# Mutations in a minibinder against a Streptomyces peptidoglycan-binding domain-containing protein

The target is a peptidoglycan-binding domain-containing protein from Streptomyces.

Target sequence: MRPGDRGPQVAELQNRLREIGRWLYSGPSDGDYTDRVAYSVAYYQSYMGVHGDPTGVYGPNTRKLLEAQTSGRDRDHGRGHGRGHR

Starting binder: PNRAFLRVLTSGEDPEIRRLAGRLSPRMKRQIERIRRVAARAEAAGGRDEALEDELDDMINDLSVDLQRSHPRLHKLVVRKALAAVAAARAQ

Folding the sequences together gives this model.
């Protein structure tokens, strides 16, 4: 996924980025892969040392690591809980 | 991940994290102490007190934002270890 993409898969990405922490992403889970989303993805890739995906692009290598670290629950972390996984 | 972040930051198990965390300002140390008290109450409730879980999560997020801005190396070390621990727990 990349800038300009929209849909429920982008909303899931936004939920997972927010679950990592407000320091990484504090925006909405509206399903819009904005430049803000791309910036957060790039920052995550740099922070974690992700290789193989273009910077700011949510590719297979970034997805594998992020999904391993997050539940993906739509609990609205900014108004909800980091304990959204049971 | 926020709970793992707090645990890694405060457990004292990683010598480098413990050393860097020991150099935090008194204000940040007081902030951490407040969070630890809420975390202890949340743990005693077995994760069932939703209001405490929300409060704890918000407090850890506030701390992590401040720490990332003021002590980026410490923040990175703690985050990387915390997320590795979460991934390991989920893999079982």
């Amino acid at each position: 996924m990349r800038p300009g993409d929209r849909g429920p898969q982008v909303a899931e990405l936004q939920n997972r980025l927010r679950e990592i922490g407000r320091w990484l992403y504090s925006g909405p889970s509206d399903g819009d892969y904005t430049d803000r989303v791309a910036y957060s993805v790039a920052y995550y890739q740099s922070y974690m040392g992700v290789h193989g995906d273009p910077t700011g692009v949510y590719g297979p290598n970034t997805r594998k690591l992020l999904e391993a670290q997050t539940s993906g629950r739509d609990r609205d972390h900014g108004r909800g809980h980091g304990r959204g996984h049971r | 991940p926020n709970r793992a972040f707090l645990r890694v930051l405060t457990s004292g198990e990683d010598p480098e994290i413990r050393r860097l965390a020991g150099r935090l300002s008194p204000r940040m140390k007081r902030q951490i102490e407040r969070i630890r008290r809420v975390a202890a109450r949340a743990e005693a409730a077995g994760g069932r007190d939703e209001a405490l879980e929300d409060e704890l999560d918000d407090m850890i997020n506030d701390l992590s934002v401040d720490l990332q801005r003021s002590h980026p190396r410490l923040h990175k070390l703690v985050v990387r270890k915390a997320l590795a621990a979460v991934a390991a727990a989920r893999a079982q």

All structures and binding outcomes described here are computational estimates, and none has been measured.

1. The first variant is D62N+L83F. In the starting binder, Asp62 on helix 4 forms a salt bridge with target Arg22, and Leu83 on helix 5 nestles against target Ile20, Met48 and Gln69. Predicted binding is weaker, so the starting design remains the running best. Asn62 holds Arg22 by a hydrogen bond alone, and Phe83 keeps Ile20 and Gln69 but loses Met48. The cost could come from the missing charge, from a rigid ring fitting less well than leucine, or from both.

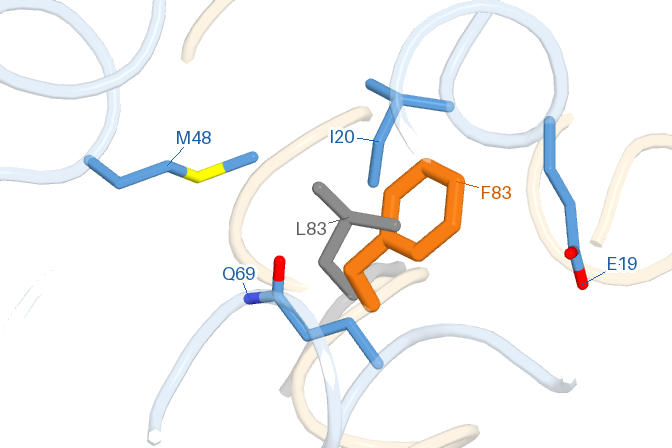
L83F beside target Ile20, Met48 and Gln69, with the old side chain in gray, the new one in orange and target residues in blue. Here and below, any dashes link polar atoms that lie close in one sampled model; the text goes by what most predictions agree on, which may be fewer bonds.

2. E50D+V79H shortens binder Glu50, which grazes target Arg75, and replaces Val79, which rests against target Trp23 and Tyr47. The calculation disfavors the pair. Asp50 has no lasting contact, while His79 still meets both rings and adds a hydrogen bond to Trp23. Binder His75 also gains a backbone hydrogen bond with Tyr47. A compact nonpolar side chain may suit this aromatic patch better than extra hydrogen bonds do.

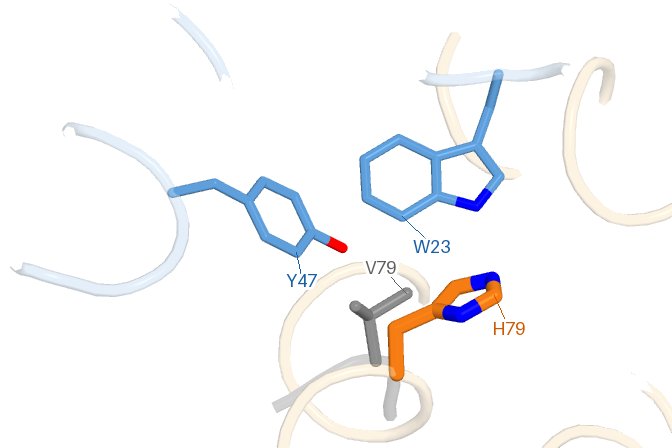
V79H with target Trp23 and Tyr47.

3. E50Q+R90T neutralizes binder Glu50, near target Arg75, and replaces Arg90, which hydrogen-bonds to the backbone of target Ala68 and Thr70 while lying close to the like charge of target Arg16. The change is predicted to destabilize the complex. Gln50 makes no steady contact, and Thr90 only brushes Ala68. Threonine is probably too short to make the backbone bonds, a loss that may outweigh any relief from repulsion.

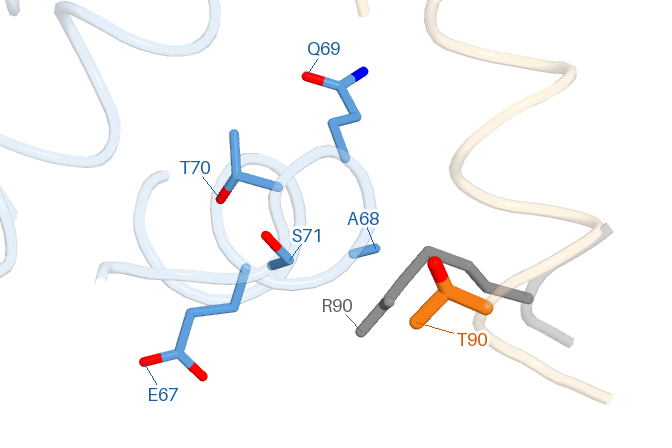
R90T along the target stretch from Glu67 to Ser71.

4. G47Y+Q68I alters binder Gly47, a loop residue with no regular target partner, and Gln68, which hydrogen-bonds to target Tyr43. Predicted binding is far weaker. The binder cannot be placed reliably, so there are no new contacts to interpret. Isoleucine cannot supply that hydrogen bond, and replacing a glycine may strain the loop, but either explanation is conjecture.

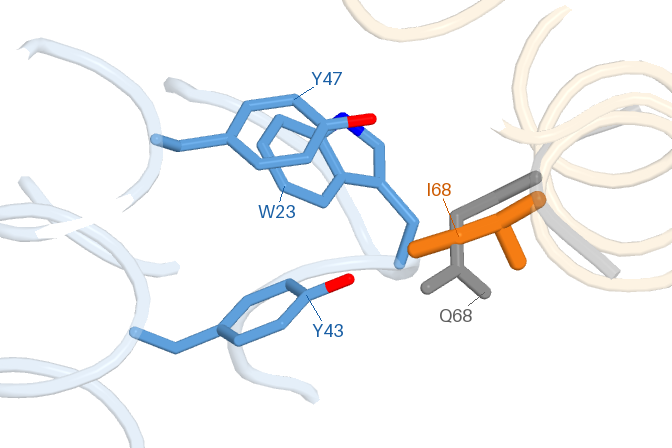
Q68I, overlaid on the earlier design's pose, with target Trp23, Tyr43 and Tyr47.

5. In E50Q+A87D, the binder residues replaced are Glu50, in faint contact with target Arg75, and Ala87, which sits against target Ala68. This variant is disfavored by the calculation. Gln50 again finds no partner, and Asp87 merely skims target Leu65 and Ala68. A carboxylate is plausibly a poor match for these nonpolar neighbors, although E50Q may share the blame.

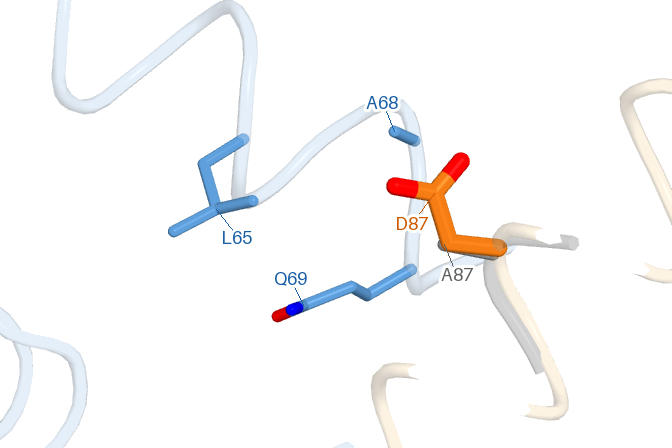
A87D near target Leu65, Ala68 and Gln69.

6. P1W+E50Q puts tryptophan in place of the binder's N-terminal proline, which leans on target Glu19, and again removes the charge near target Arg75. The combination is predicted to destabilize the complex greatly. No trustworthy bound arrangement emerges, so contacts cannot explain the loss.

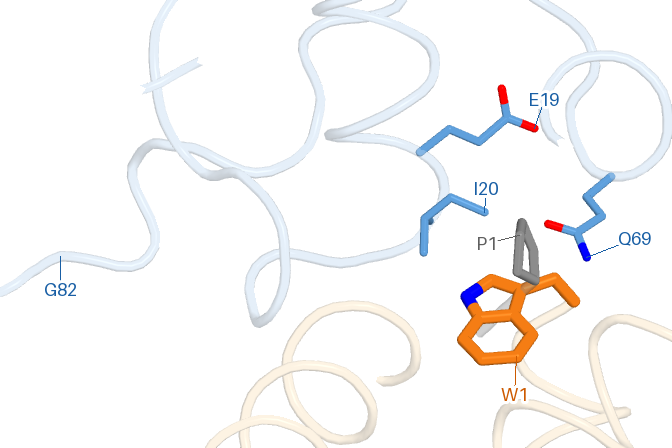
P1W with target Glu19, Ile20, Gln69 and Gly82.

7. V65D+V79A changes two binder valines that share target Trp23: Val65 also touches target Arg22, and Val79 target Tyr47. Predicted binding is weaker. Asp65 forms a salt bridge with Arg22 and Ala79 keeps Tyr47, but both let go of Trp23. The binder shifts, bringing Ala87 against target Gln69 and Arg90 against target Ser71. It loses the Pro1 contact with target Glu19, along with the Asp58 salt bridge and Asn61 hydrogen bond to Arg22. The new ion pair apparently does not repay these losses and the uncovering of the indole ring.

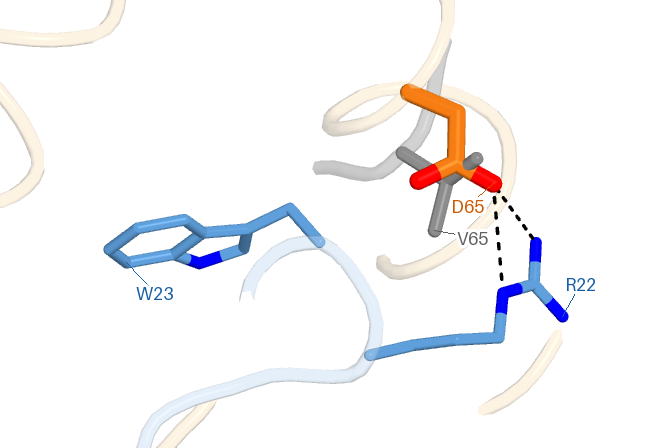
V65D beside target Arg22 and Trp23.

8. E53D+P72G involves binder Glu53, which has no persistent target contact, and Pro72, which lightly touches target Tyr47. Predicted binding is essentially unchanged, and the variant is not kept. Asp53 stays free and Gly72 remains at the fringe of Tyr47, suggesting that neither position carries much of the interface.

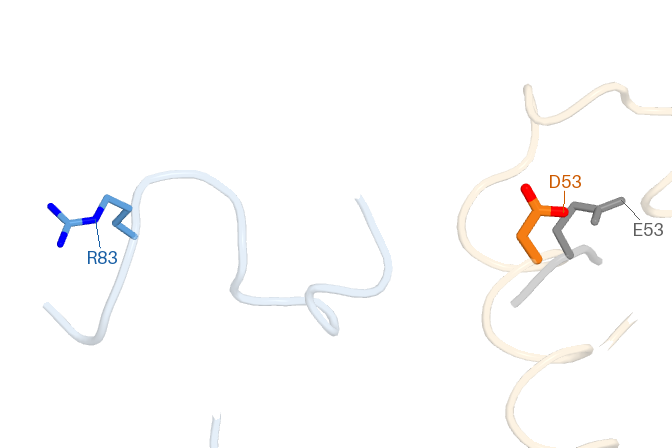
E53D shown with target Arg83.

9. A51E+S64Q lengthens binder Ala51, which is off the interface, and Ser64, which just reaches target Trp23. The calculation has no clear preference, so the starting design is still the running best. Gln64 lies against Trp23 and hydrogen-bonds to it, and Glu51 grazes target His81, but binder Val65 loses its contact with target Arg22. The gains and the loss may cancel.

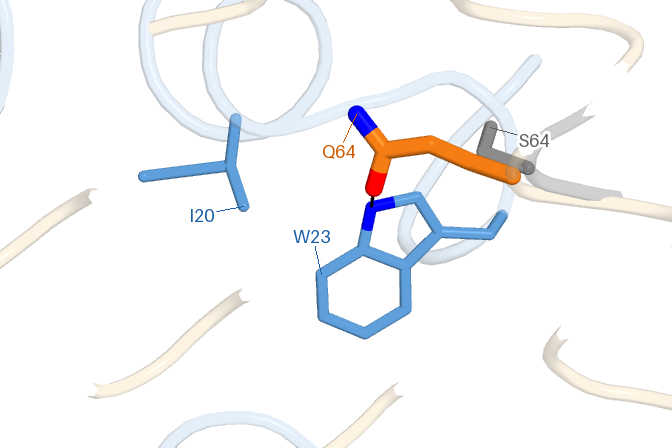
S64Q with target Ile20 and Trp23.

10. K76R+L83E replaces binder Lys76, which lies along target Tyr47 and shares a backbone hydrogen bond with it, and Leu83, seated among target Ile20, Met48 and Gln69. The pair is strongly disfavored by the calculation. The binder's placement becomes uncertain. Burying a carboxylate beside isoleucine and methionine would be costly, which makes L83E the likelier cause, though it is not tested alone.

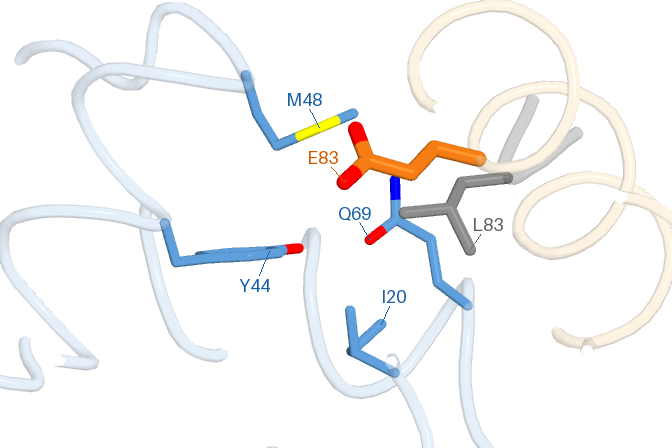
L83E, overlaid on the earlier design's pose, with target Ile20, Tyr44, Met48 and Gln69.

11. N61D+Q68H changes two amides on binder helix 4. Asn61 touches target Arg22 and hydrogen-bonds to its backbone, while Gln68 hydrogen-bonds to target Tyr43. Predicted binding is stronger, and this variant becomes the running best. Both positions keep their contacts and add more: Asp61 forms a salt bridge with Arg22, and His68 settles against target Trp23, Tyr43 and Tyr47. Elsewhere, binder Ser64 gains a hydrogen bond to Trp23 and Asp58 loses its salt bridge to Arg22. An acid beside the arginine and a polar ring among the aromatics are both plausible gains, and their shares cannot be separated.

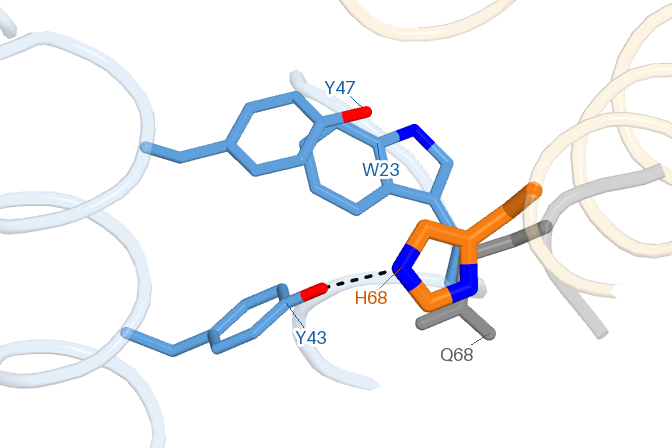
Q68H among target Trp23, Tyr43 and Tyr47.

12. V79Y+R80K is built on the new running best, where binder Val79 contacts target Trp23 and Tyr47, and Arg80 lies on target Met48 while hydrogen-bonding to the Tyr47 backbone. Predicted binding is much weaker. Tyr79 touches both rings and hydrogen-bonds to Trp23, and binder His75 gains a backbone bond with Tyr47. However, Lys80 retains only Met48, and binder Asp61 loses its bond to the backbone of target Arg22. As with V79H, a ring may be too bulky here, and lysine seems unable to stand in for arginine's guanidinium group.

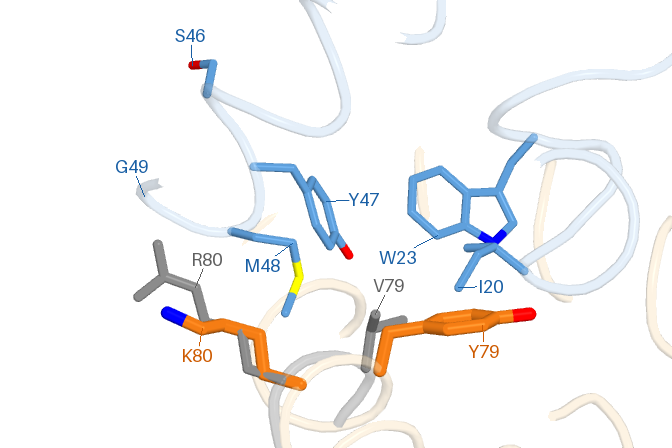
V79Y+R80K with target Ile20, Trp23, Tyr47 and Met48.

13. D61E+R80F extends binder Asp61, which engages both the charge and the backbone of target Arg22, and replaces Arg80, the partner of target Met48 and the Tyr47 backbone. These mutations are predicted to destabilize the complex. Glu61 keeps the packing and backbone bond but loses the salt bridge, and Phe80 touches only Met48. The longer acid may misplace its charge, and phenylalanine has no side-chain donor for the Tyr47 backbone.

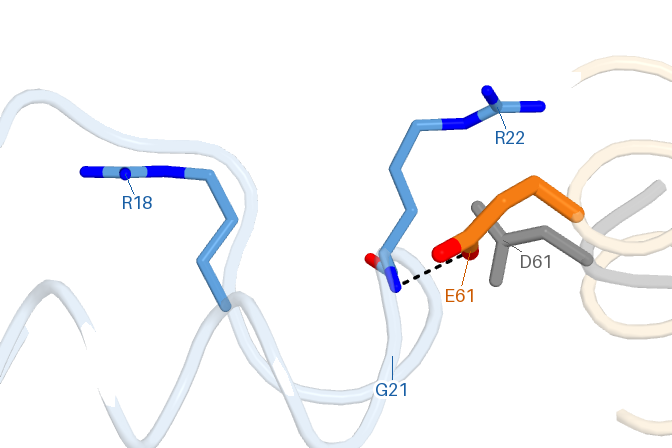
D61E near target Arg18, Gly21 and Arg22.

14. H68N+K76S shrinks binder His68, in contact with target Trp23, Tyr43 and Tyr47, and Lys76, which flanks Tyr47. The calculation disfavors this variant. Asn68 preserves the Tyr43 hydrogen bond and the Trp23 contact but no longer packs against either tyrosine, whereas Ser76 makes the same kinds of contact as lysine. That points tentatively to the missing imidazole ring.

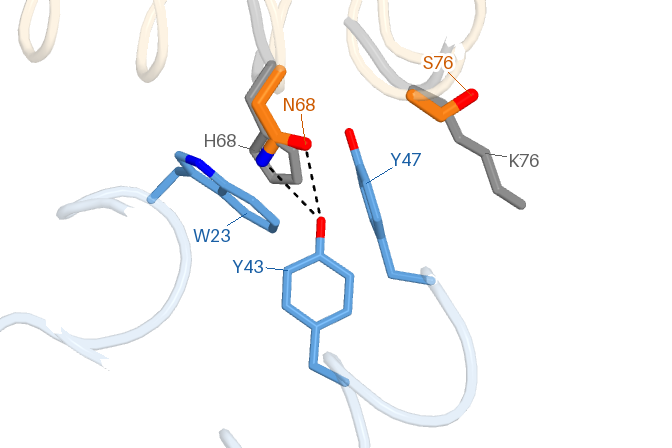
H68N+K76S with target Trp23, Tyr43 and Tyr47.

15. D54N+K76Y neutralizes binder Asp54, which brushes target His77, and puts a ring in place of Lys76 beside target Tyr47. Predicted binding stays about level, and the running best is retained. Asn54 now grazes target Arg75, Tyr76 keeps both the packing and the backbone bond with Tyr47, and binder Ser64 loses its hydrogen bond to target Trp23. Position 76 looks tolerant, perhaps because a backbone bond needs no particular side chain.

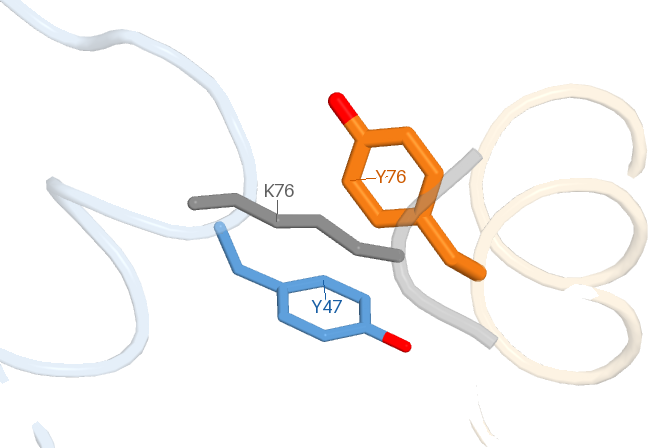
K76Y beside target Tyr47.

16. M59L+H68A changes binder Met59, which makes no sustained target contact, and His68, which fits against target Trp23, Tyr43 and Tyr47. A large destabilization of the complex is predicted. Leu59 remains off the interface, and Ala68 has only a glancing contact with Trp23, though binder Arg90 gains packing against target Thr70. Losing both the ring and its Tyr43 hydrogen bond probably explains why this fares worse than the Asn68 variant, but an effect of M59L on the fold is not excluded.

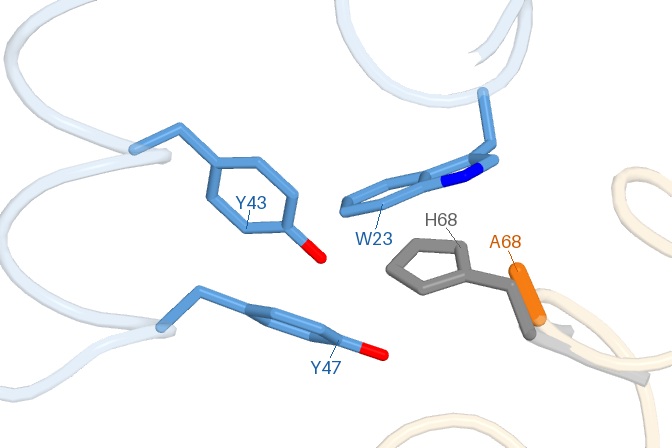
H68A with target Trp23, Tyr43 and Tyr47.

17. D61I+R90E removes the binder's Asp61 carboxylate from target Arg22 and reverses the charge of Arg90, which bonds to the backbone of target Ala68 and Thr70. The calculation heavily disfavors the result. It yields no dependable pose, so any reason rests on chemistry alone: isoleucine cannot form a salt bridge, and a glutamate side chain cannot donate hydrogen bonds to backbone carbonyls.

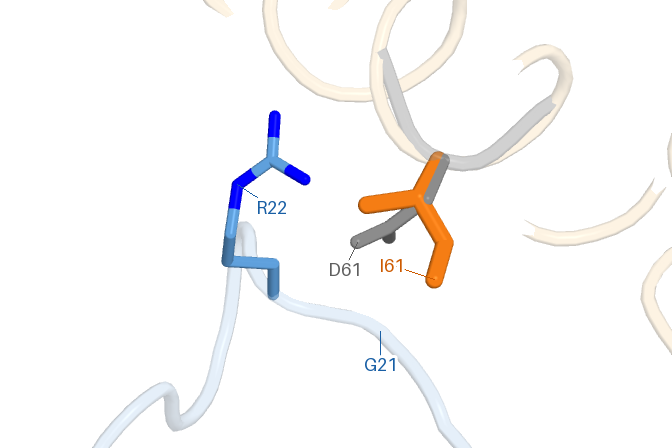
D61I, overlaid on the earlier design's pose, with target Gly21 and Arg22.

18. V65T+K76I replaces binder Val65, which rests on target Arg22 and Trp23, and Lys76, alongside target Tyr47. The pair is predicted to stabilize the complex and joins N61D+Q68H in the running best. Thr65 touches its two neighbors only lightly, while Ile76 keeps the backbone bond and packing with Tyr47. The contacts do not explain the gain. Isoleucine may offer the ring a better nonpolar surface, but neither mutation is isolated.

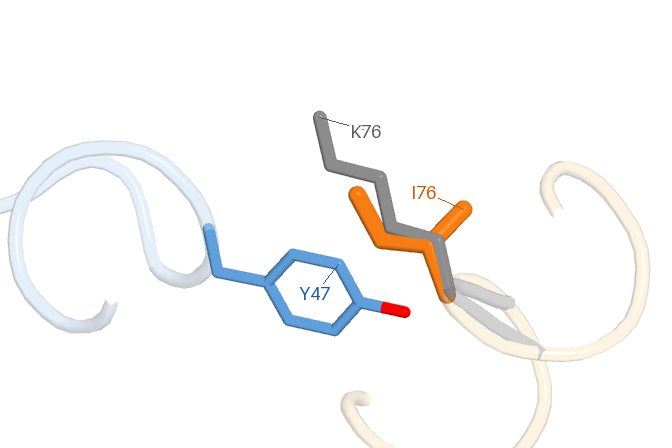
K76I next to target Tyr47.

19. P1R+Q31R introduces arginines at binder Pro1, which contacts target Glu19, and Gln31, a helix 3 residue without a stable target partner. The calculation favors this variant, which becomes the running best. Arg31 remains unengaged, and Arg1 lies near the like charge of target Arg75, which would ordinarily be unfavorable. Binder Asp57, however, gains a salt bridge with Arg75, so the benefit may be indirect. The arginines' own contacts do not account for it.

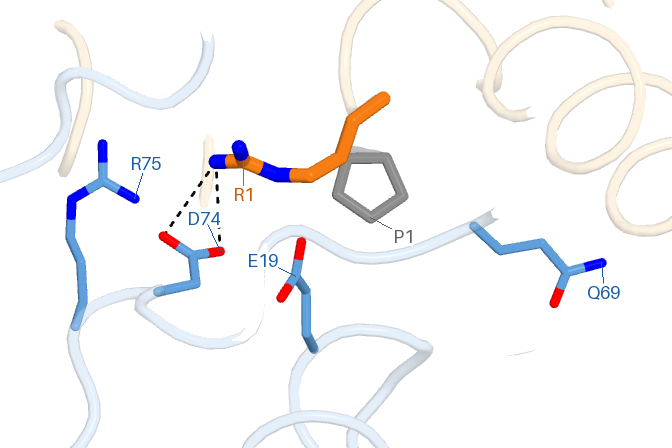
P1R with target Glu19, Gln69, Asp74 and Arg75.

The best design overall carries P1R+Q31R+N61D+V65T+Q68H+K76I. Its predicted binding is far stronger than that of the starting design, and its interface is modelled with confidence.

Final binder: RNRAFLRVLTSGEDPEIRRLAGRLSPRMKRRIERIRRVAARAEAAGGRDEALEDELDDMIDDLSTDLHRSHPRLHILVVRKALAAVAAARAQ

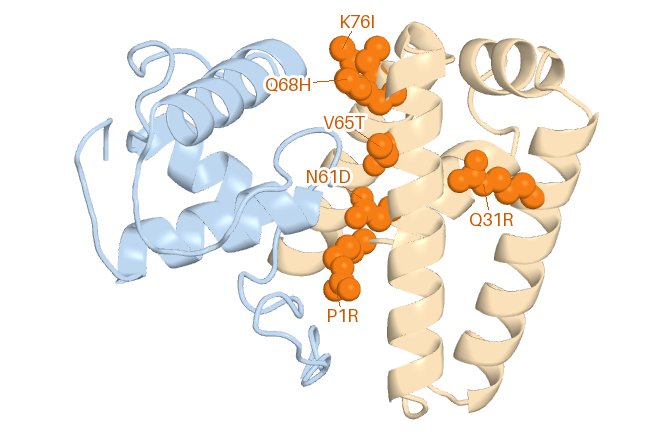
The whole final complex, with the target in pale blue, the binder in pale orange and side chains that differ from the start as orange spheres.

The predictions favor a binder whose helices 4 and 5 cover the target's aromatic patch of Trp23, Tyr43 and Tyr47. At binder position 68 they prefer histidine, which combines ring packing with a hydrogen bond, and at 79 a compact valine. Binder Ser64 and His75 add hydrogen bonds to the same patch. Position 76 keeps its hold on Tyr47 with several side chains and is isoleucine in the best design. Farther along helix 5, the preferred surface is nonpolar and modest in size, with Leu83 against target Ile20, Met48 and Gln69, Val86 against Gln69, and Ala87 against target Ala68.

Around this core, the calculation favors aspartates facing the target's arginines: binder Asp61 and Asp62 at Arg22, and Asp54 and Asp57 at Arg75. It also favors keeping binder Arg80 and Arg90, whose long side chains reach the target backbone at Tyr47 and Thr70.

The disfavored variants suggest avoiding acids at binder positions 83 and 87, rings at 79 and 83, alanine at 79, and the loss of His68, Asp61, Asp62, Arg80 or Arg90. An added hydrogen bond or salt bridge does not reliably strengthen predicted binding when nearby contacts are disturbed. Every variant pairs two mutations, so each of these single-position preferences remains an inference.